# Tuning a minibinder against RatA

The target is ribosome association toxin RatA from Desulfuromonas sp.

Target sequence: MYRLERNLTLDIDPIVLWDFIATPRNLDQITPPNLGFKILSNVPDEMYDGLQIRYEISIPLFGRHEWLTEISEIIPGESFVDMQIEGPYRHWRHYHQLLPVGNNASCMIDRIDYQVPFGIFGSATHALVIKKQLDEIFNYREEALLDIFGLNKET

Starting minibinder: MSEAEMYRRFALGLVAQFADIAIDYARKVGDREAERVARRLKEAALRGAPNEEVRRILEELERLIEAMEDPPREHIKVIREFKRALQ

Folding the sequences together gives this model.
Amino acid sequence: MYRLERNLTLDIDPIVLWDFIATPRNLDQITPPNLGFKILSNVPDEMYDGLQIRYEISIPLFGRHEWLTEISEIIPGESFVDMQIEGPYRHWRHYHQLLPVGNNASCMIDRIDYQVPFGIFGSATHALVIKKQLDEIFNYREEALLDIFGLNKET
Amino acid sequence: MSEAEMYRRFALGLVAQFADIAIDYARKVGDREAERVARRLKEAALRGAPNEEVRRILEELERLIEAMEDPPREHIKVIREFKRALQ
């Protein structure tokens, strides 16, 4: 069992950030384009406990991988869980949390507990390939959020 | 599509990602033959070649990496893990 945790502080109102991250249709804007991410199921503007979302991720490899996830444990304005029902991992639980920072900023926490399939993925493959891939996805997500909200600094 | 087929496609995606890492390393150390074989590995993984074909390319790449002056041991471990996964 592995855990990835990312923390990102954004100079944006927590209410605005919550509205964005809690709207399922927005997920493709923060997913790397090379993954060909596409929501296949109907999704509401507001998520609810038990909402199942089917995603397509295209790796340039014989077509598409489909994920089916379920949204649960919603605390409005604060947190929710996105759990794999069907997909390539043995276990995947993504906890999303949003904490206010002062009056005008937010700390966004992504905590993923995951288990790779046995027999195909040893510790070297996890360290060199799987973790690197996940880090790159979340690096893109964080940069995309900064771009979307106009928070990038010129240096 | 079966769970086994989904699992295989996921594994081949990881092989393709490793191939990019191996290509970058081979270019840095100036090993043209290792680079060429790593590019073949990427192409075979992206095409979804039969497991035996991918394993043969993995074996060839392993030998080339082992023959380097200072072999990257983590690459060798990853290759061996993929060979087992694609039996």

Every structure and binding outcome here is computed, and none is measured.

## 1. R47G

The starting design is our first reference. Its R47, on helix 2, has no lasting contact with the target. With R47G, computed binding stays about the same. Glycine makes no steady contact either, which likely explains the tolerance, although binder F10 slips off target P88 and Y89.

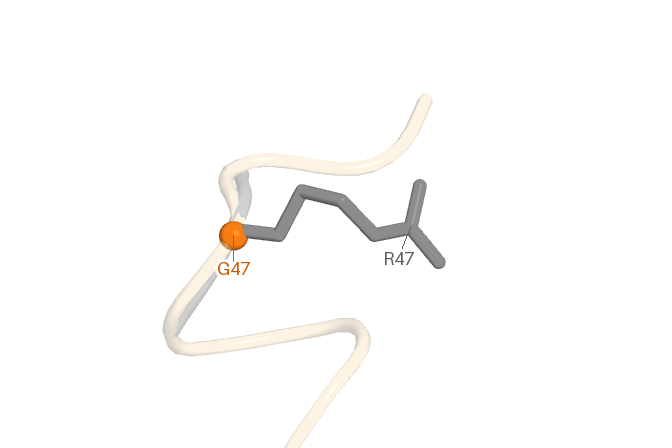
R47G, with the old binder overlaid on the new pose: old side chains are gray, new ones orange and target residues blue, though none is near enough to appear here. Only one of the repeated predictions is pictured each time, with dashes for its possible hydrogen bonds; the text counts only contacts that most of the models share.

## 2. I21T

Binder I21, on helix 1, rests against target L128 and K132. Replacing it with threonine weakens the modelled interaction. T21 only grazes K132, while binder F18 loses target L128. In this setting, the smaller, polar side chain seems to give up hydrophobic contact without earning a hydrogen bond.

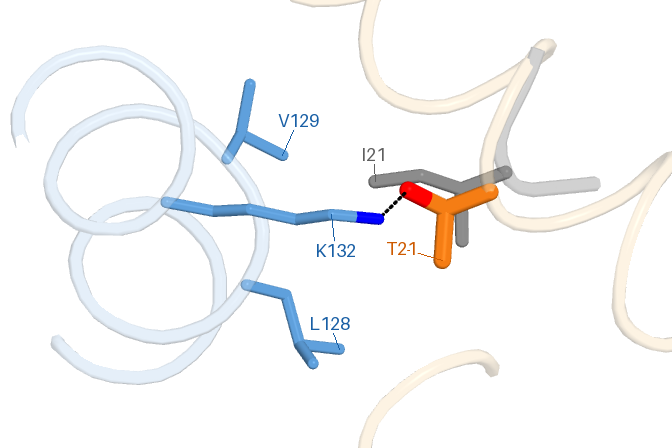
I21T beside target L128, V129 and K132.

## 3. Q17G

Q17G removes a helix 1 side chain that leans on target Q133. Predicted affinity holds level, and the reference stays. Glycine just brushes target L61, V129 and Q133, suggesting that the glutamine contributes little.

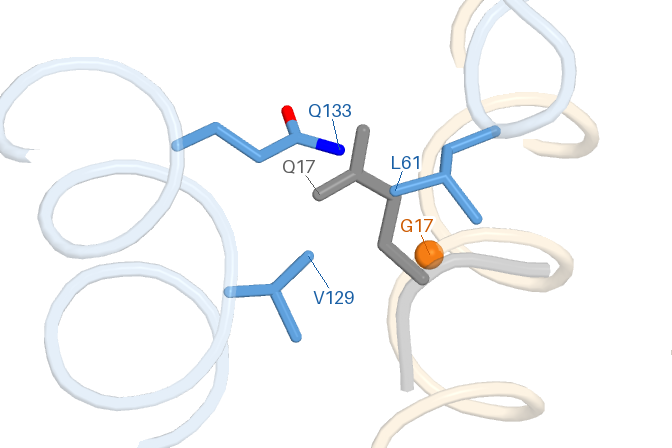
Q17G with target L61, V129 and Q133.

## 4. E74A

On helix 4, binder E74 skims target A124 and L128. Trimming it to alanine leaves computed binding essentially unchanged. A74 keeps the same faint contacts, so the acid appears dispensable.

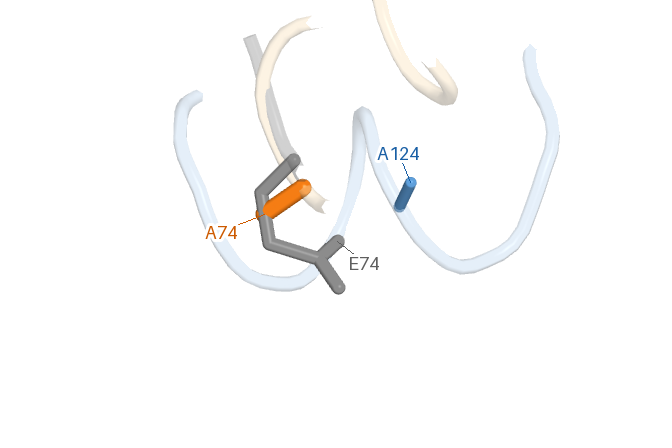
E74A near target A124.

## 5. E74R

E74R reverses the charge at that lightly engaged position. The modelled interaction is about as strong as before, and E74 stays. Arginine settles against target A127 and L128, but binder F10 loses target Y89 and binder Q17 loses target Q133, perhaps cancelling the gain.

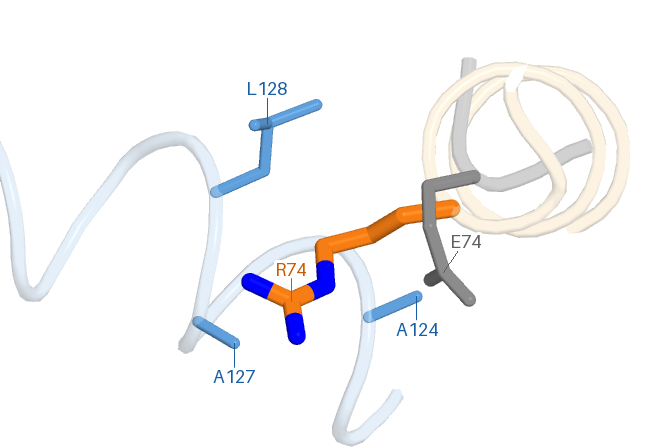
E74R alongside target A124, A127 and L128.

## 6. E81R

Binder E81, on helix 4, hydrogen-bonds to the target backbone from G122 through T125, and to the T125 side chain. Arginine here is predicted to destabilize the complex severely. No reliable bound arrangement emerges, so new contacts cannot be read. Glutamate probably caps the start of a target helix, where exposed backbone NH groups welcome a negative acceptor. Arginine is a positive donor.

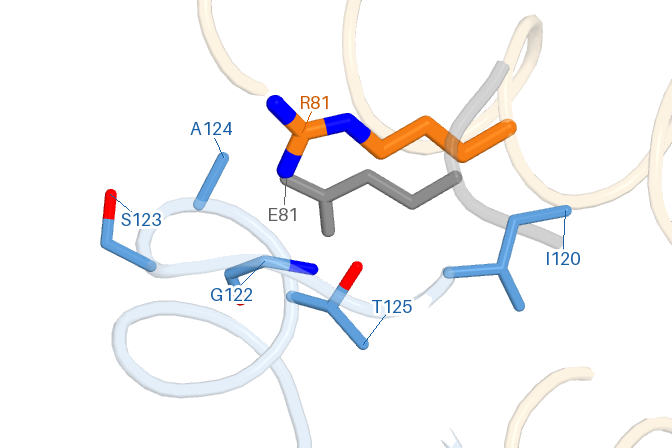
E81R with target I120 and G122 through T125.

## 7. H75D

Binder H75, also on helix 4, lightly touches target L128. When it becomes aspartate, predicted affinity falls. D75 still grazes L128, but binder F18 and I21 both lose their hold on that leucine. A charged group may be a poor neighbor for this hydrophobic patch.

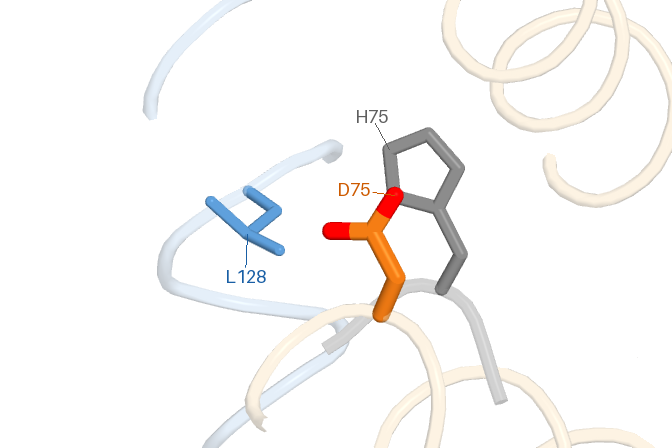
H75D next to target L128.

## 8. F82L

F82L replaces a helix 4 aromatic ring that lies against target T125. Computed binding goes up, and this mutant becomes the reference.

Leucine itself hardly reaches T125, but the binder shifts. Its F10 leaves target P88 and gains L61, V116 and F118, while its Y7 stops pressing on target P117 and I120. The benefit is probably indirect: less bulk on helix 4 may let helix 1 seat F10 among hydrophobic side chains.

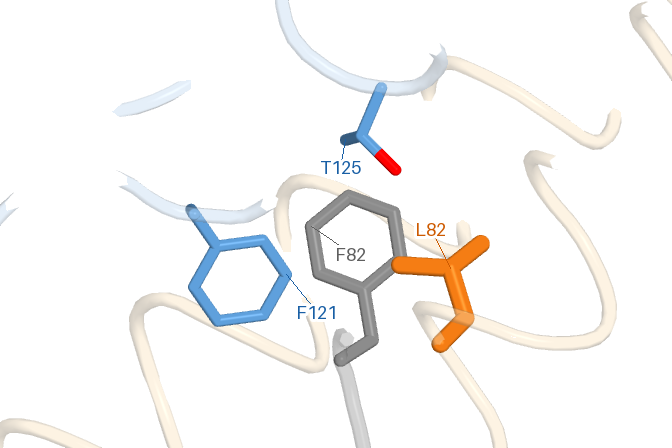
F82L with target F121 and T125.

## 9. I21T

In the shifted pose, binder I21 contacts target L128, V129 and K132. Repeating I21T here makes little difference to predicted affinity, so isoleucine stays. Binder F18 again loses L128, but threonine now hydrogen-bonds to K132, which may repay the lost packing.

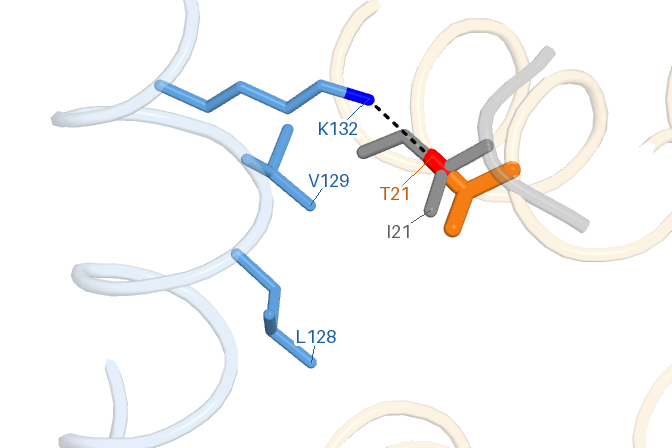
I21T among target L128, V129 and K132.

## 10. Q17G/I21V/V78A

This mutant shrinks three binder residues. Q17 touches target V129, I21 meets L128, V129 and K132, and V78, on helix 4, sits against A124 and L128. Together the replacements strengthen the modelled interaction, and all are carried forward.

G17 only skims target V129 and Q133, V21 keeps L128, and A78 keeps A124. Binder K77 gains a hydrogen bond to target S123. Smaller side chains may accommodate the target helix more comfortably, but no single replacement can take the credit.

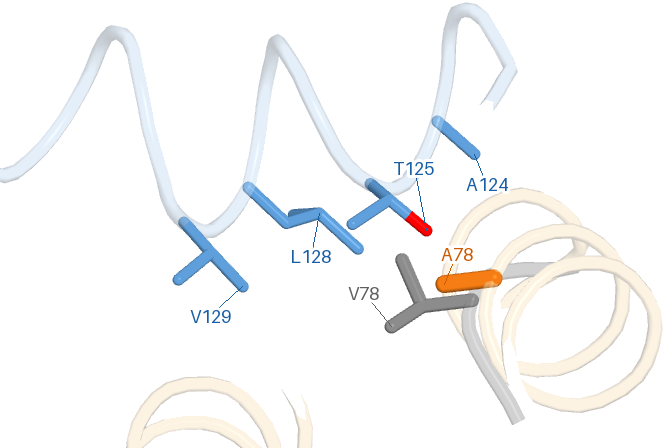
V78A facing target A124, T125, L128 and V129.

## 11. F10S

Binder F10, on helix 1, now nestles among target F62, V116, P117, F118 and F121. With serine in its place, predicted affinity falls sharply. S10 retains only F121, and a new salt bridge from binder D24 to target K132 does not make up the difference. A small hydroxyl side chain likely leaves bare the hydrophobic pocket that the ring fills.

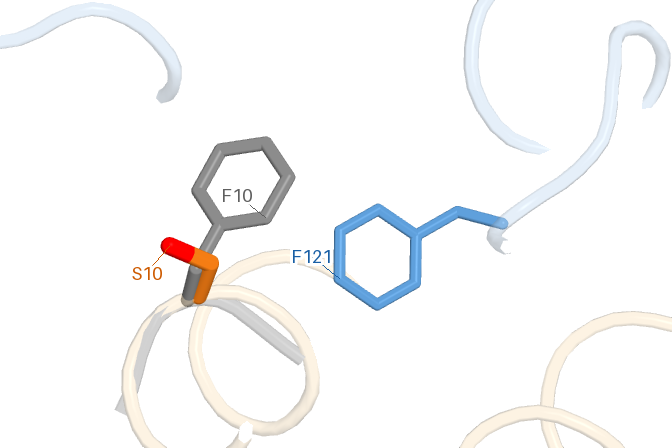
F10S and target F121, with the old binder overlaid on the new pose.

## 12. L14I/E74P/E81Q

Binder L14, on helix 1, lies against target L61, F121, T125 and I130. Binder E74 brushes target A124 and L128, and E81 hydrogen-bonds to the start of the target helix. Changing them to isoleucine, proline and glutamine is expected to reduce affinity.

I14 loses T125, while P74 remains marginal. Q81 bonds to target G122 and T125 but no longer to the S123 and A124 backbone. A neutral amide plausibly caps a helix less well than a carboxylate, though the branched isoleucine or rigid proline could share the blame.

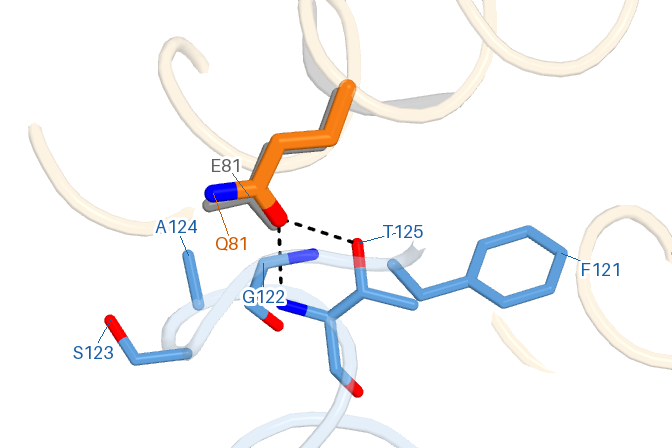
E81Q against target F121 through T125.

## 13. E74D

E74D shortens the binder acid at the fringe of target A124 and L128. Computed binding barely moves, and the reference is kept. Aspartate fits more snugly against L128, yet like alanine and arginine it brings no clear benefit, so this position seems permissive.

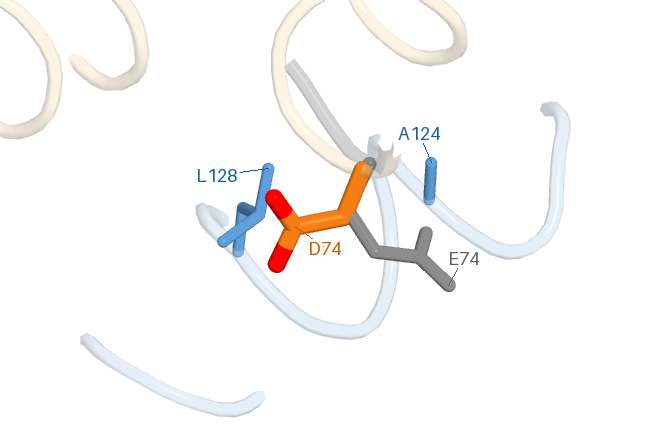
E74D beside target A124 and L128.

## 14. G17F/A78M/A85S

Binder G17 sits at the edge of target V129 and Q133, while on helix 4, A78 touches target A124 and A85 touches F121. This mutant gives them phenylalanine, methionine and serine. The modelled interaction gets far weaker, with no trustworthy placement of the binder. Added bulk may crowd the target helix, and serine may suit F121 poorly, but there are no contacts to separate these explanations.

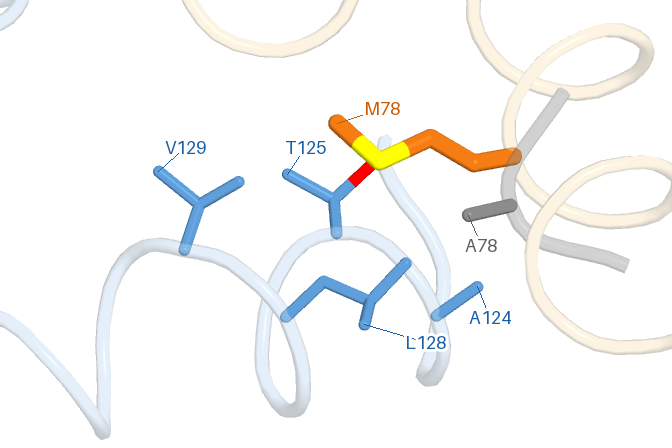
A78M with target A124, T125, L128 and V129.

## 15. V21T

Binder V21 rests on target L128, and V21T swaps one of its methyl groups for a hydroxyl. Predicted affinity rises, making this mutant the reference.

T21 hydrogen-bonds to the L128 backbone and presses against both L128 and K132. Binder D24 gains a salt bridge to K132, although binder F18 loses L128. Threonine apparently keeps valine's shape while adding a polar anchor. Its earlier showings, against isoleucine and with larger residues at 17 and 78, suggest that its value depends on what it replaces and whether its hydroxyl finds a partner.

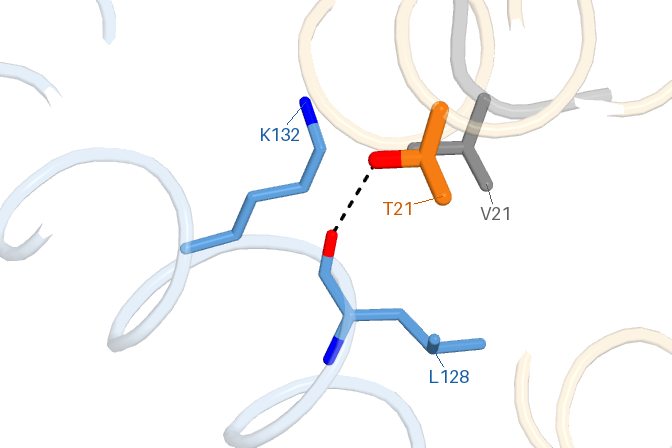
V21T with target L128 and K132.

## What RatA wants from a binder

The best design overall carries Q17G/I21T/V78A/F82L, and its predicted binding is far stronger than that of the starting design.

Final sequence: MSEAEMYRRFALGLVAGFADTAIDYARKVGDREAERVARRLKEAALRGAPNEEVRRILEELERLIEAMEDPPREHIKAIRELKRALQ

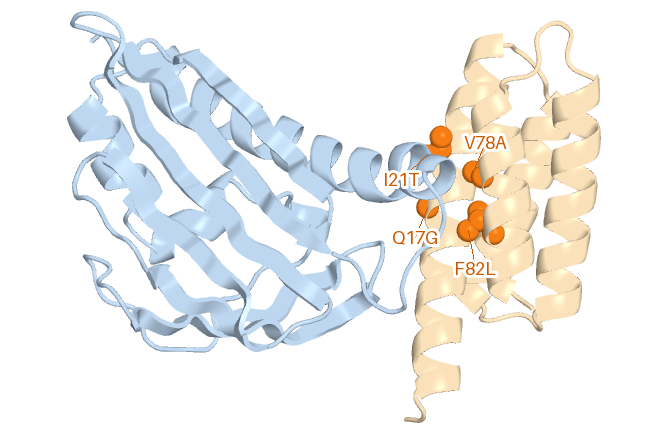
The final complex, with the target pale blue, the binder pale orange and side chains that differ from the start as orange spheres.

The predictions favor a binder with a hydrophobic anchor on helix 1 and an acidic one on helix 4. The first is a large ring at binder position 10, filling the pocket of target L61, F62, V116, P117, F118 and F121, supported by binder M6, Y7 and L14. The second is glutamate at 81, bonding to the target backbone at S123, A124 and T125.

Around these, the models prefer leucine to phenylalanine at binder position 82, and small residues at 17, 21 and 78 as a set. In that setting, binder T21 can reach the backbone of target L128, while binder D24 pairs with target K132. Binder positions 47 and 74 tolerate the single replacements tried.

The changes to avoid in the binder, by these predictions, are a small polar residue at 10, a positive charge at 81 and aspartate at 75. Neutralizing E81 and adding bulk at 17 and 78 also look risky, though that evidence comes only from combined replacements.